# Minibinder mutations against cob(I)yrinic acid a,c-diamide adenosyltransferase

The target is a bacterial cob(I)yrinic acid a,c-diamide adenosyltransferase.

Target sequence: MKGLIHIYCGDGKGKTSAALGLAVRAAGRGLKVQVVRFLKNDQSGEVAALVKIPGIRVTSCERSFGFSWNMNQEQKAEAAAYYTELFEKAWKMGGDQDVLVLDELCGAVDLGFVPEELVLAAIGRKPEHLEVVLTGRNPSRRLLELADYVTEMKMIRHPYENGIQARAGIEY

Starting binder: MTKEEFKKAAEELVKYANEIEEYLDGDDMYTLERIHDVMIDEEAINDEELFEEAKRDLKYLKSFL

Nothing here is measured in a lab: the structures and the effect assigned to each mutant are computational predictions.

## Glu21→Lys / Glu22→Met / Arg34→His

This mutant ranks lower than the starting design. In the binder's first helix, Lys21 still rests on target Phe67 but loses glutamate's hydrogen bond to target Ser64. Met22 keeps its backbone bond to target Lys40, and His34, in the second helix, replaces an already marginal contact with none. A lysine placed near Lys40 may be electrostatically unwelcome.

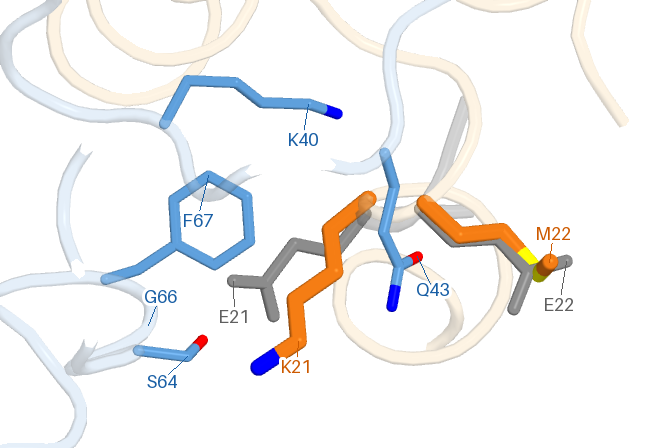
Glu21→Lys and Glu22→Met near Lys40, Ser64 and Phe67, with old side chains gray, new ones orange and target residues blue. The close-ups each come from a single predicted structure, whose polar contacts are dashed; the text counts only contacts that most of the models share.

## Ala17→Lys / Met29→Gln

The pair underperforms the starting design in silico. Lys17 keeps alanine's contacts with target Phe67 and Trp69, while Gln29 stays on Phe67 and hydrogen-bonds to the target's Gly66 backbone. Binder Glu21 loses its bond to target Ser64. Both mutations bring polar groups to an aromatic patch, where shedding their water may be costly.

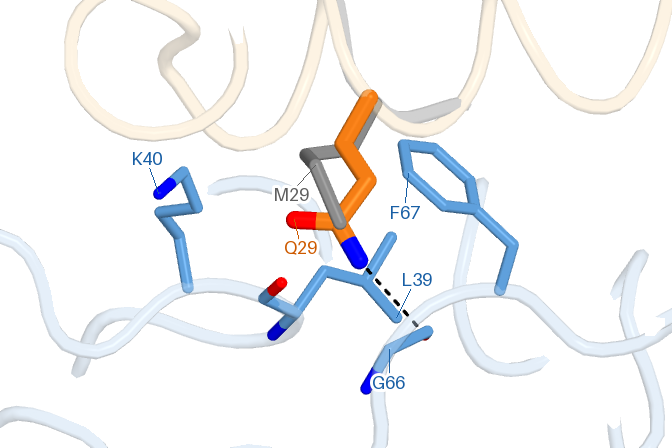
Met29→Gln beside target Gly66 and Phe67.

## Asn18→Leu / Glu33→Ser

The starting design again ranks higher. Glu33, in the second helix, lies against target Phe67, Ser68, Trp69 and Leu111 and hydrogen-bonds to Ser68, including its backbone. Serine is too short to do more than graze them, a loss that probably outweighs Leu18's new packing on Phe67.

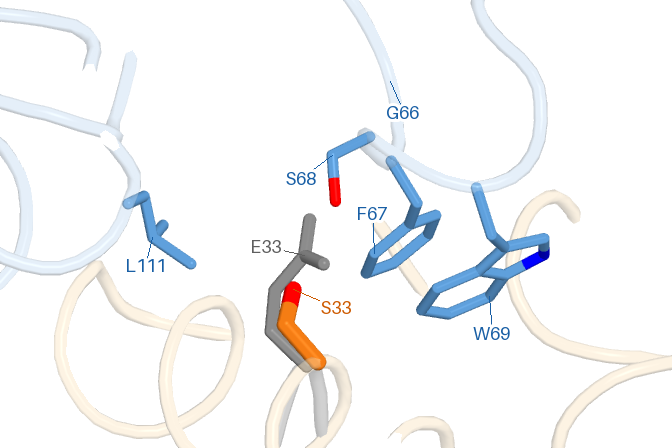
Glu33→Ser facing target Phe67, Ser68, Trp69 and Leu111.

## Tyr30→His / Ser63→Thr

This mutant outperforms the starting design in silico and becomes the current lead. His30 keeps tyrosine's packing on target Gly107, Asp110, Leu111 and Arg137 and its hydrogen bond to Asp110, giving up the one to Asn138. In the fourth helix, Thr63 retains the backbone pairing with target Ala166 and adds packing on Tyr160 and a backbone bond to Gln165. Threonine's extra methyl plausibly improves the fit, though either mutation could be responsible.

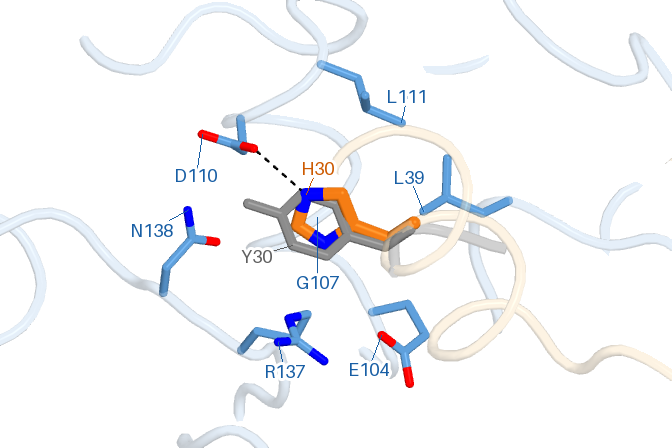
Tyr30→His among target Gly107, Asp110, Leu111, Arg137 and Asn138.

## Arg34→Ile / Glu53→Leu / Arg56→Lys

The mutant ranks higher, and all three mutations carry forward. The old residues form salt bridges: Arg34 with target Asp110, Glu53 with target Arg137, and Arg56 with target Asp11. Now Leu53 packs on Asp11, while Ile34 and Lys56 only brush the target. Exposed salt bridges often contribute little, and removing Arg34 may relieve repulsion from Arg137.

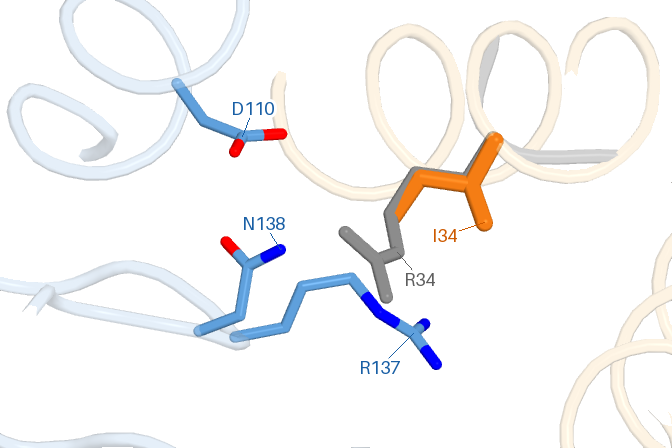
Arg34→Ile near target Asp110, Arg137 and Asn138.

## His30→Tyr / Asp57→Asn / Thr63→Ser

This combination ranks far below the current lead. Tyr30 regains its bond to target Asn138, but Ser63 loses its contacts with target Tyr160 and Gln165. Neutral Asn57, in the fourth helix, cannot keep aspartate's salt bridge to target Arg137, and binder Asp27 switches from target Lys13 to that arginine. Undoing the earlier pair and removing the charge may both contribute.

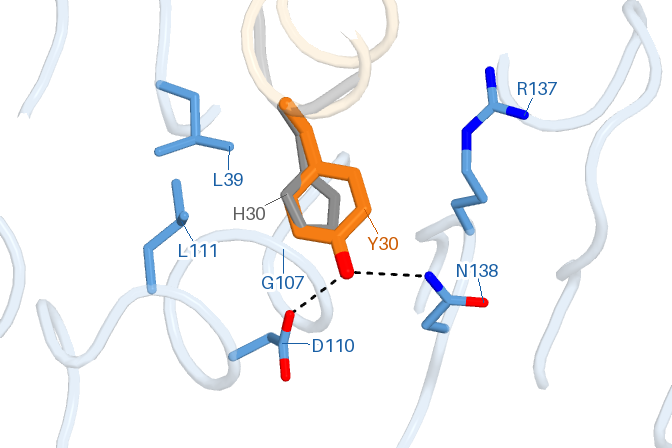
His30→Tyr beside target Asp110, Leu111, Arg137 and Asn138.

## Asp27→His / Thr63→Val

The mutant underperforms in silico. Asp27, early in the second helix, forms salt bridges with target Lys13 and Lys15. Histidine trades these for a hydrogen bond to Lys15, packing on target Asp11 and a backbone bond to target Glu104. Val63 packs as threonine does but lacks the bond to target Gln165. The lysines probably favor an acid, even with Glu104 close by.

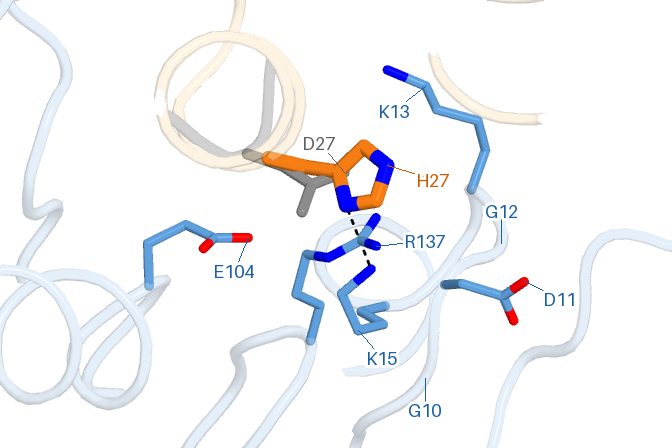
Asp27→His near target Asp11, Lys13, Lys15 and Glu104.

## Glu21→Met / Leu24→Ile / Lys56→Tyr

These mutations rank lower than the current lead. Met21 keeps its place on target Phe67 but drops the bond to target Ser64, and Ile24 preserves the binder loop's backbone bond to target Lys40. Tyr56 gains packing on target Met155 and Tyr160 as binder Tyr60 loses Tyr160, so the added ring may merely displace a contact.

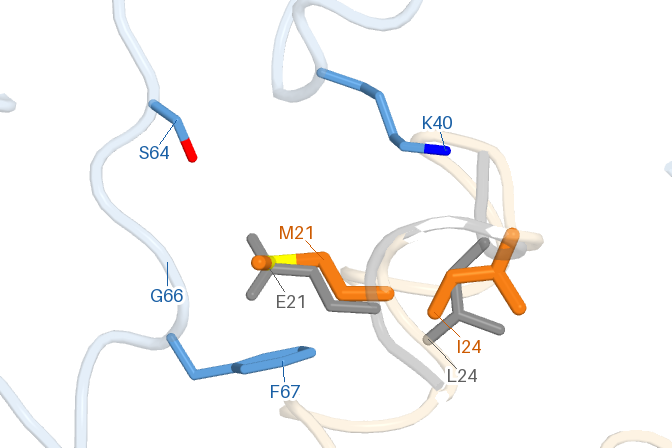
Glu21→Met and Leu24→Ile near target Lys40, Ser64 and Phe67.

## Val14→Lys / Lys59→Met / Tyr60→Thr

The mutant outperforms the current lead in silico and takes its place. Lys14 rests on target Trp69, as valine does. Met59 stays on target Tyr160 but gives up the salt bridge to Glu161. Thr60 leaves target Lys13 and reaches Met155, keeping His158 and Tyr160. Binder Phe64 gains target Glu171, while Asp27 loses its bridge to Lys13. A smaller residue at 60 may seat the fourth helix better, but its effect is not isolated.

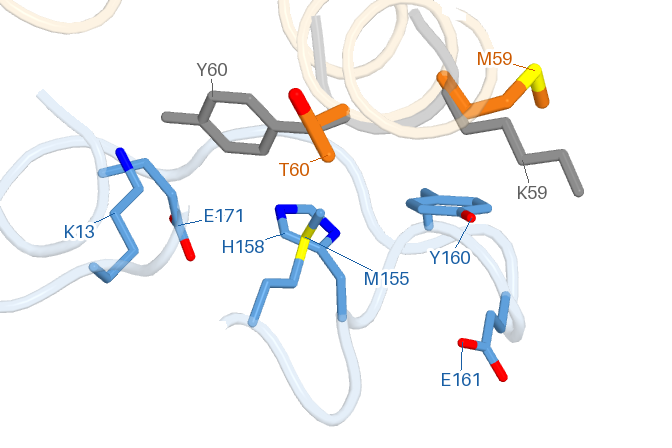
Tyr60→Thr and Lys59→Met beside target Met155, His158, Tyr160 and Glu161.

## Tyr23→Phe / Ile34→Val / Leu65→Arg

The current lead ranks higher than this mutant. Phe23 still packs on target Tyr172, and Val34 remains peripheral. With arginine at the binder's C-terminus, residues 63 and 65 both lose their backbone bonds to target Gln165, and binder Ala17 slips off target Trp69. A loosened terminus is one possible cause.

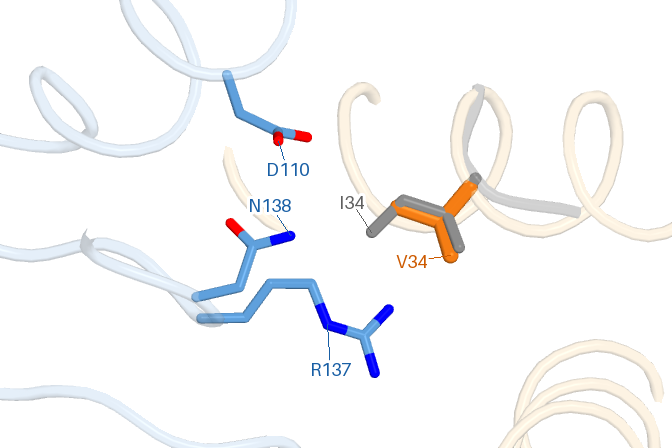
Ile34→Val near target Asp110, Arg137 and Asn138.

## Glu21→Asp / Leu32→Glu

This pair underperforms by a wide margin in silico, and no reliable bound structure is predicted. In the current lead, Leu32 packs on target Phe67 and Trp69, where a carboxylate would likely be costly to bury. Asp21 may also be too short for glutamate's bond to target Ser64.

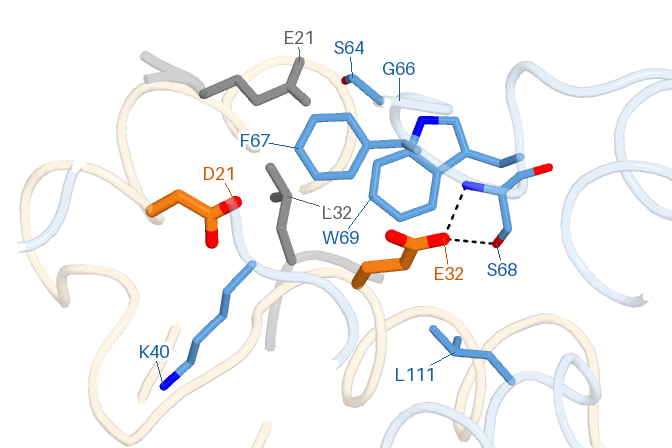
Leu32→Glu and Glu21→Asp near target Ser64, Phe67 and Trp69.

## His30→Tyr / Leu32→Asp / Glu33→Asp

The mutant ranks far lower, and its position on the target is too uncertain to read contacts from. Leucine's packing on target Phe67 and Trp69 is again put at risk by an acid, and Asp33 may not reach target Ser68. Tyr30, which docks in earlier designs, seems unlikely to explain this alone.

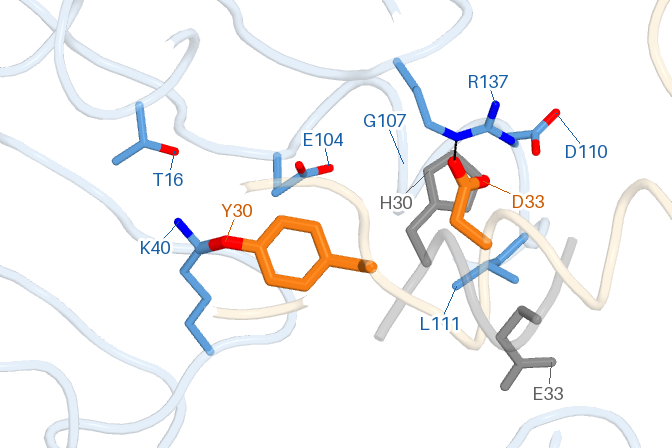
Glu33→Asp and His30→Tyr with target Gly107, Asp110, Leu111 and Arg137.

## Thr31→Asn / His36→Met / Met59→Asn

This mutant underperforms in silico. Each replacement keeps its predecessor's contacts: Asn31 with target Arg137, Met36 with target Trp69, and Asn59 with target Tyr160. Binder Asn18 even gains a bond to target Asn70. The contacts do not explain the drop, though asparagine is generally a poor helix former.

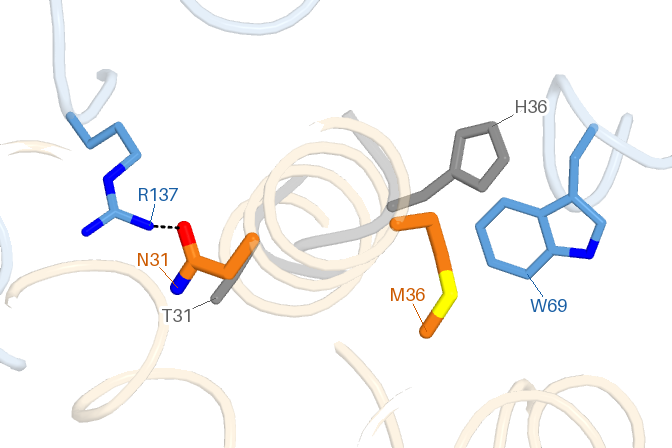
Thr31→Asn and His36→Met beside target Arg137 and Trp69.

## Glu21→Asp / Glu33→Pro

The pair ranks far lower, with no dependable placement on the target. Proline cannot supply Glu33's hydrogen bonds to target Ser68 and probably distorts the second helix. Asp21 again shortens the side chain that reaches target Ser64.

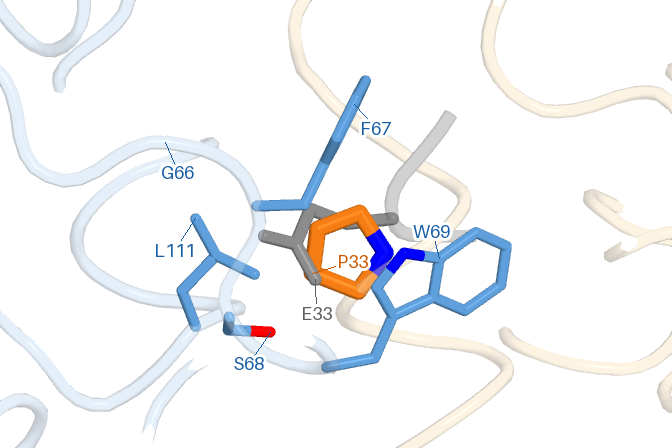
Glu33→Pro facing target Phe67, Ser68, Trp69 and Leu111.

## Glu21→Tyr / Tyr23→His / Thr63→Ser

The mutant falls below the current lead in rank. Tyr21 keeps glutamate's contacts and adds packing and a hydrogen bond at target Gly66. However, His23 loses target Tyr172, Ser63 loses its backbone bonds to target Gln165 and Ala166, and binder Asp28 loses its bridge to target Lys13. These losses may mask any benefit from Tyr21.

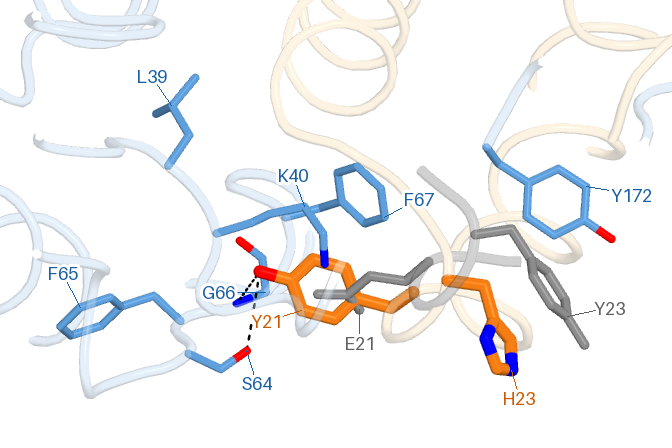
Glu21→Tyr and Tyr23→His near target Ser64, Gly66, Phe67 and Tyr172.

## Ile34→Tyr / Met59→Phe

These aromatic replacements underperform in silico. Tyr34 only skims target Arg137, and Phe59 packs on target Tyr160 as methionine does. The extra bulk finds no new partner, while binder Ala17 loses contact with target Trp69.

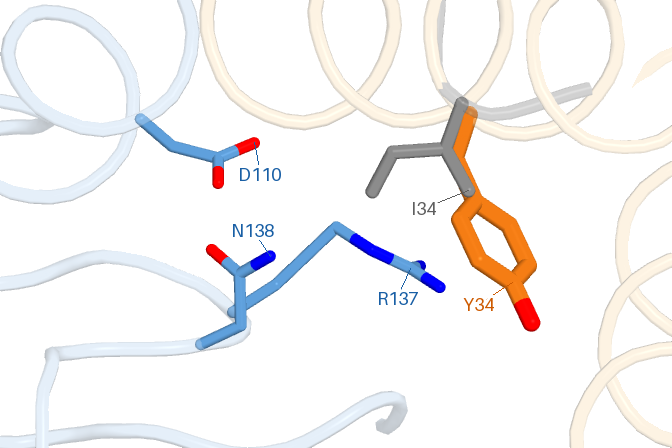
Ile34→Tyr near target Asp110, Arg137 and Asn138.

## Lys14→Arg / Leu24→Arg / Asp57→Pro

The mutant ranks far lower, and the prediction cannot place it with confidence. Pro57 removes the acid that pairs with target Arg137 and may kink the fourth helix. Arg24 brings positive charge to the loop that bonds to target Lys40. Arg14, at the position facing target Trp69, is chemically the mildest change.

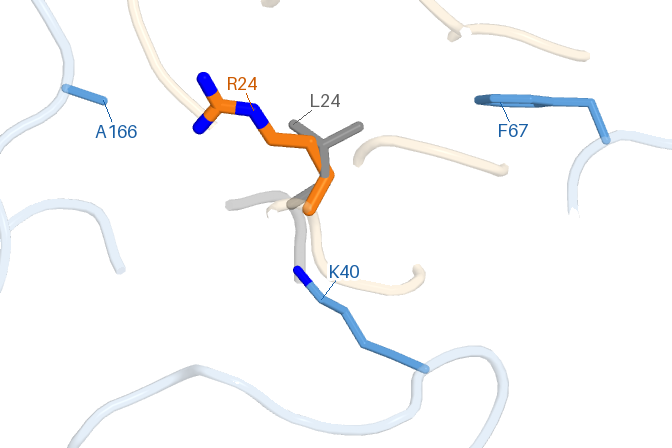
Leu24→Arg near target Lys40, Phe67 and Ala166.

## Thr31→Glu / Leu53→His / Lys56→Val

This combination underperforms the current lead in silico. Glu31 turns threonine's hydrogen bond to target Arg137 into a salt bridge, and binder Asp27 also pairs with that arginine. Val56 keeps lysine's contact with target Met155, but His53 largely loses leucine's packing on target Asp11. Additional acid around Arg137 may add little, since binder Asp57 already serves it.

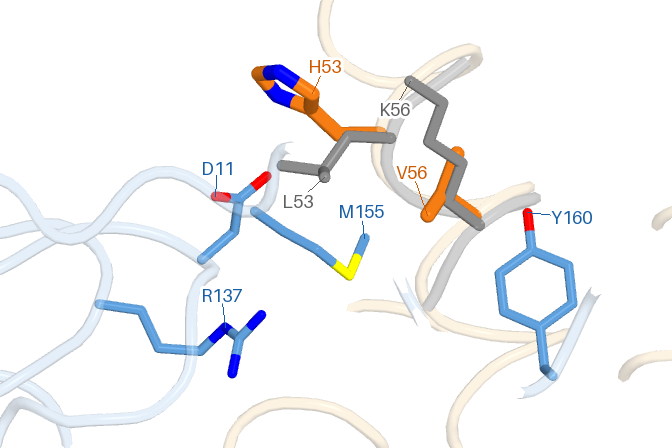
Lys56→Val and Leu53→His near target Asp11, Met155 and Tyr160.

## Lys14→Thr / Glu33→Trp / Phe64→Tyr

The mutant ranks far below the current lead. Thr14 stays on target Trp69. Trp33 packs on target Phe67, Leu111 and Phe113, but loses Trp69 and the bonds to Ser68. Tyr64 keeps target Ala166 while losing Glu171 and Tyr172, and binder Tyr23 also leaves Tyr172. Added bulk may unseat both regions.

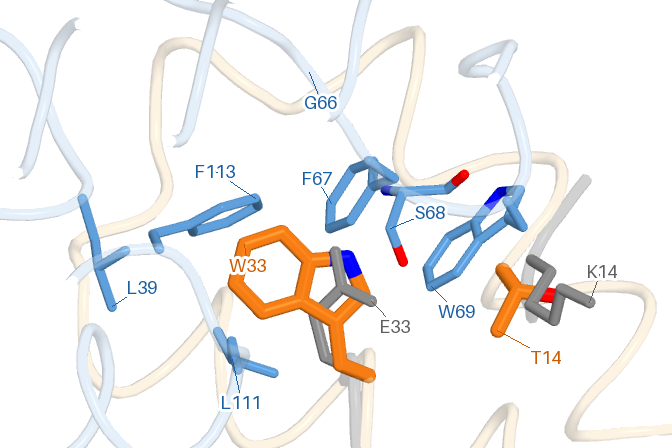
Glu33→Trp and Lys14→Thr near target Phe67, Ser68, Trp69, Leu111 and Phe113.

## The resulting design and what the target favors

The best design carries Val14→Lys / Tyr30→His / Arg34→Ile / Glu53→Leu / Arg56→Lys / Lys59→Met / Tyr60→Thr / Ser63→Thr. It ranks far higher than the start, with a confidently predicted interface.

Final binder: MTKEEFKKAAEELKKYANEIEEYLDGDDMHTLEIIHDVMIDEEAINDEELFELAKKDLMTLKTFL

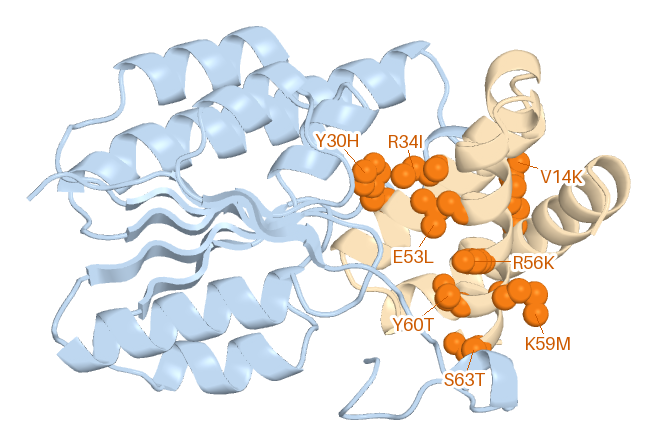
The final complex, with the target pale blue, the binder pale orange and side chains that differ from the start as orange spheres.

Because the mutations come in groups, individual preferences are inferences. The predictions favor covering target Phe67 and Trp69 with nonpolar Ala17, Met29 and Leu32, flanked by Glu21 and Glu33, which hydrogen-bond to target Ser64 and Ser68. Every mutant replacing either glutamate ranks lower.

In the charged region, they favor acids at binder 27, 28 and 57 for target Lys15, Lys13 and Arg137, with His30 bonding to target Asp110. The salt bridges at binder 34, 53, 56 and 59 appear dispensable.

Along the fourth helix, they favor Met59, Thr60 and Thr63 around target Tyr160, with backbone bonds to target Gln165 and Ala166. Binder Tyr23 and Phe64 provide aromatic packing on target Tyr172.

The predictions argue against acids at binder 32, shorter or bulkier residues at 33, loss of the charge at 57, and proline within the contacting helices. Extra aromatic bulk at 34, 56 or 59 shows no predicted benefit in the combinations tried.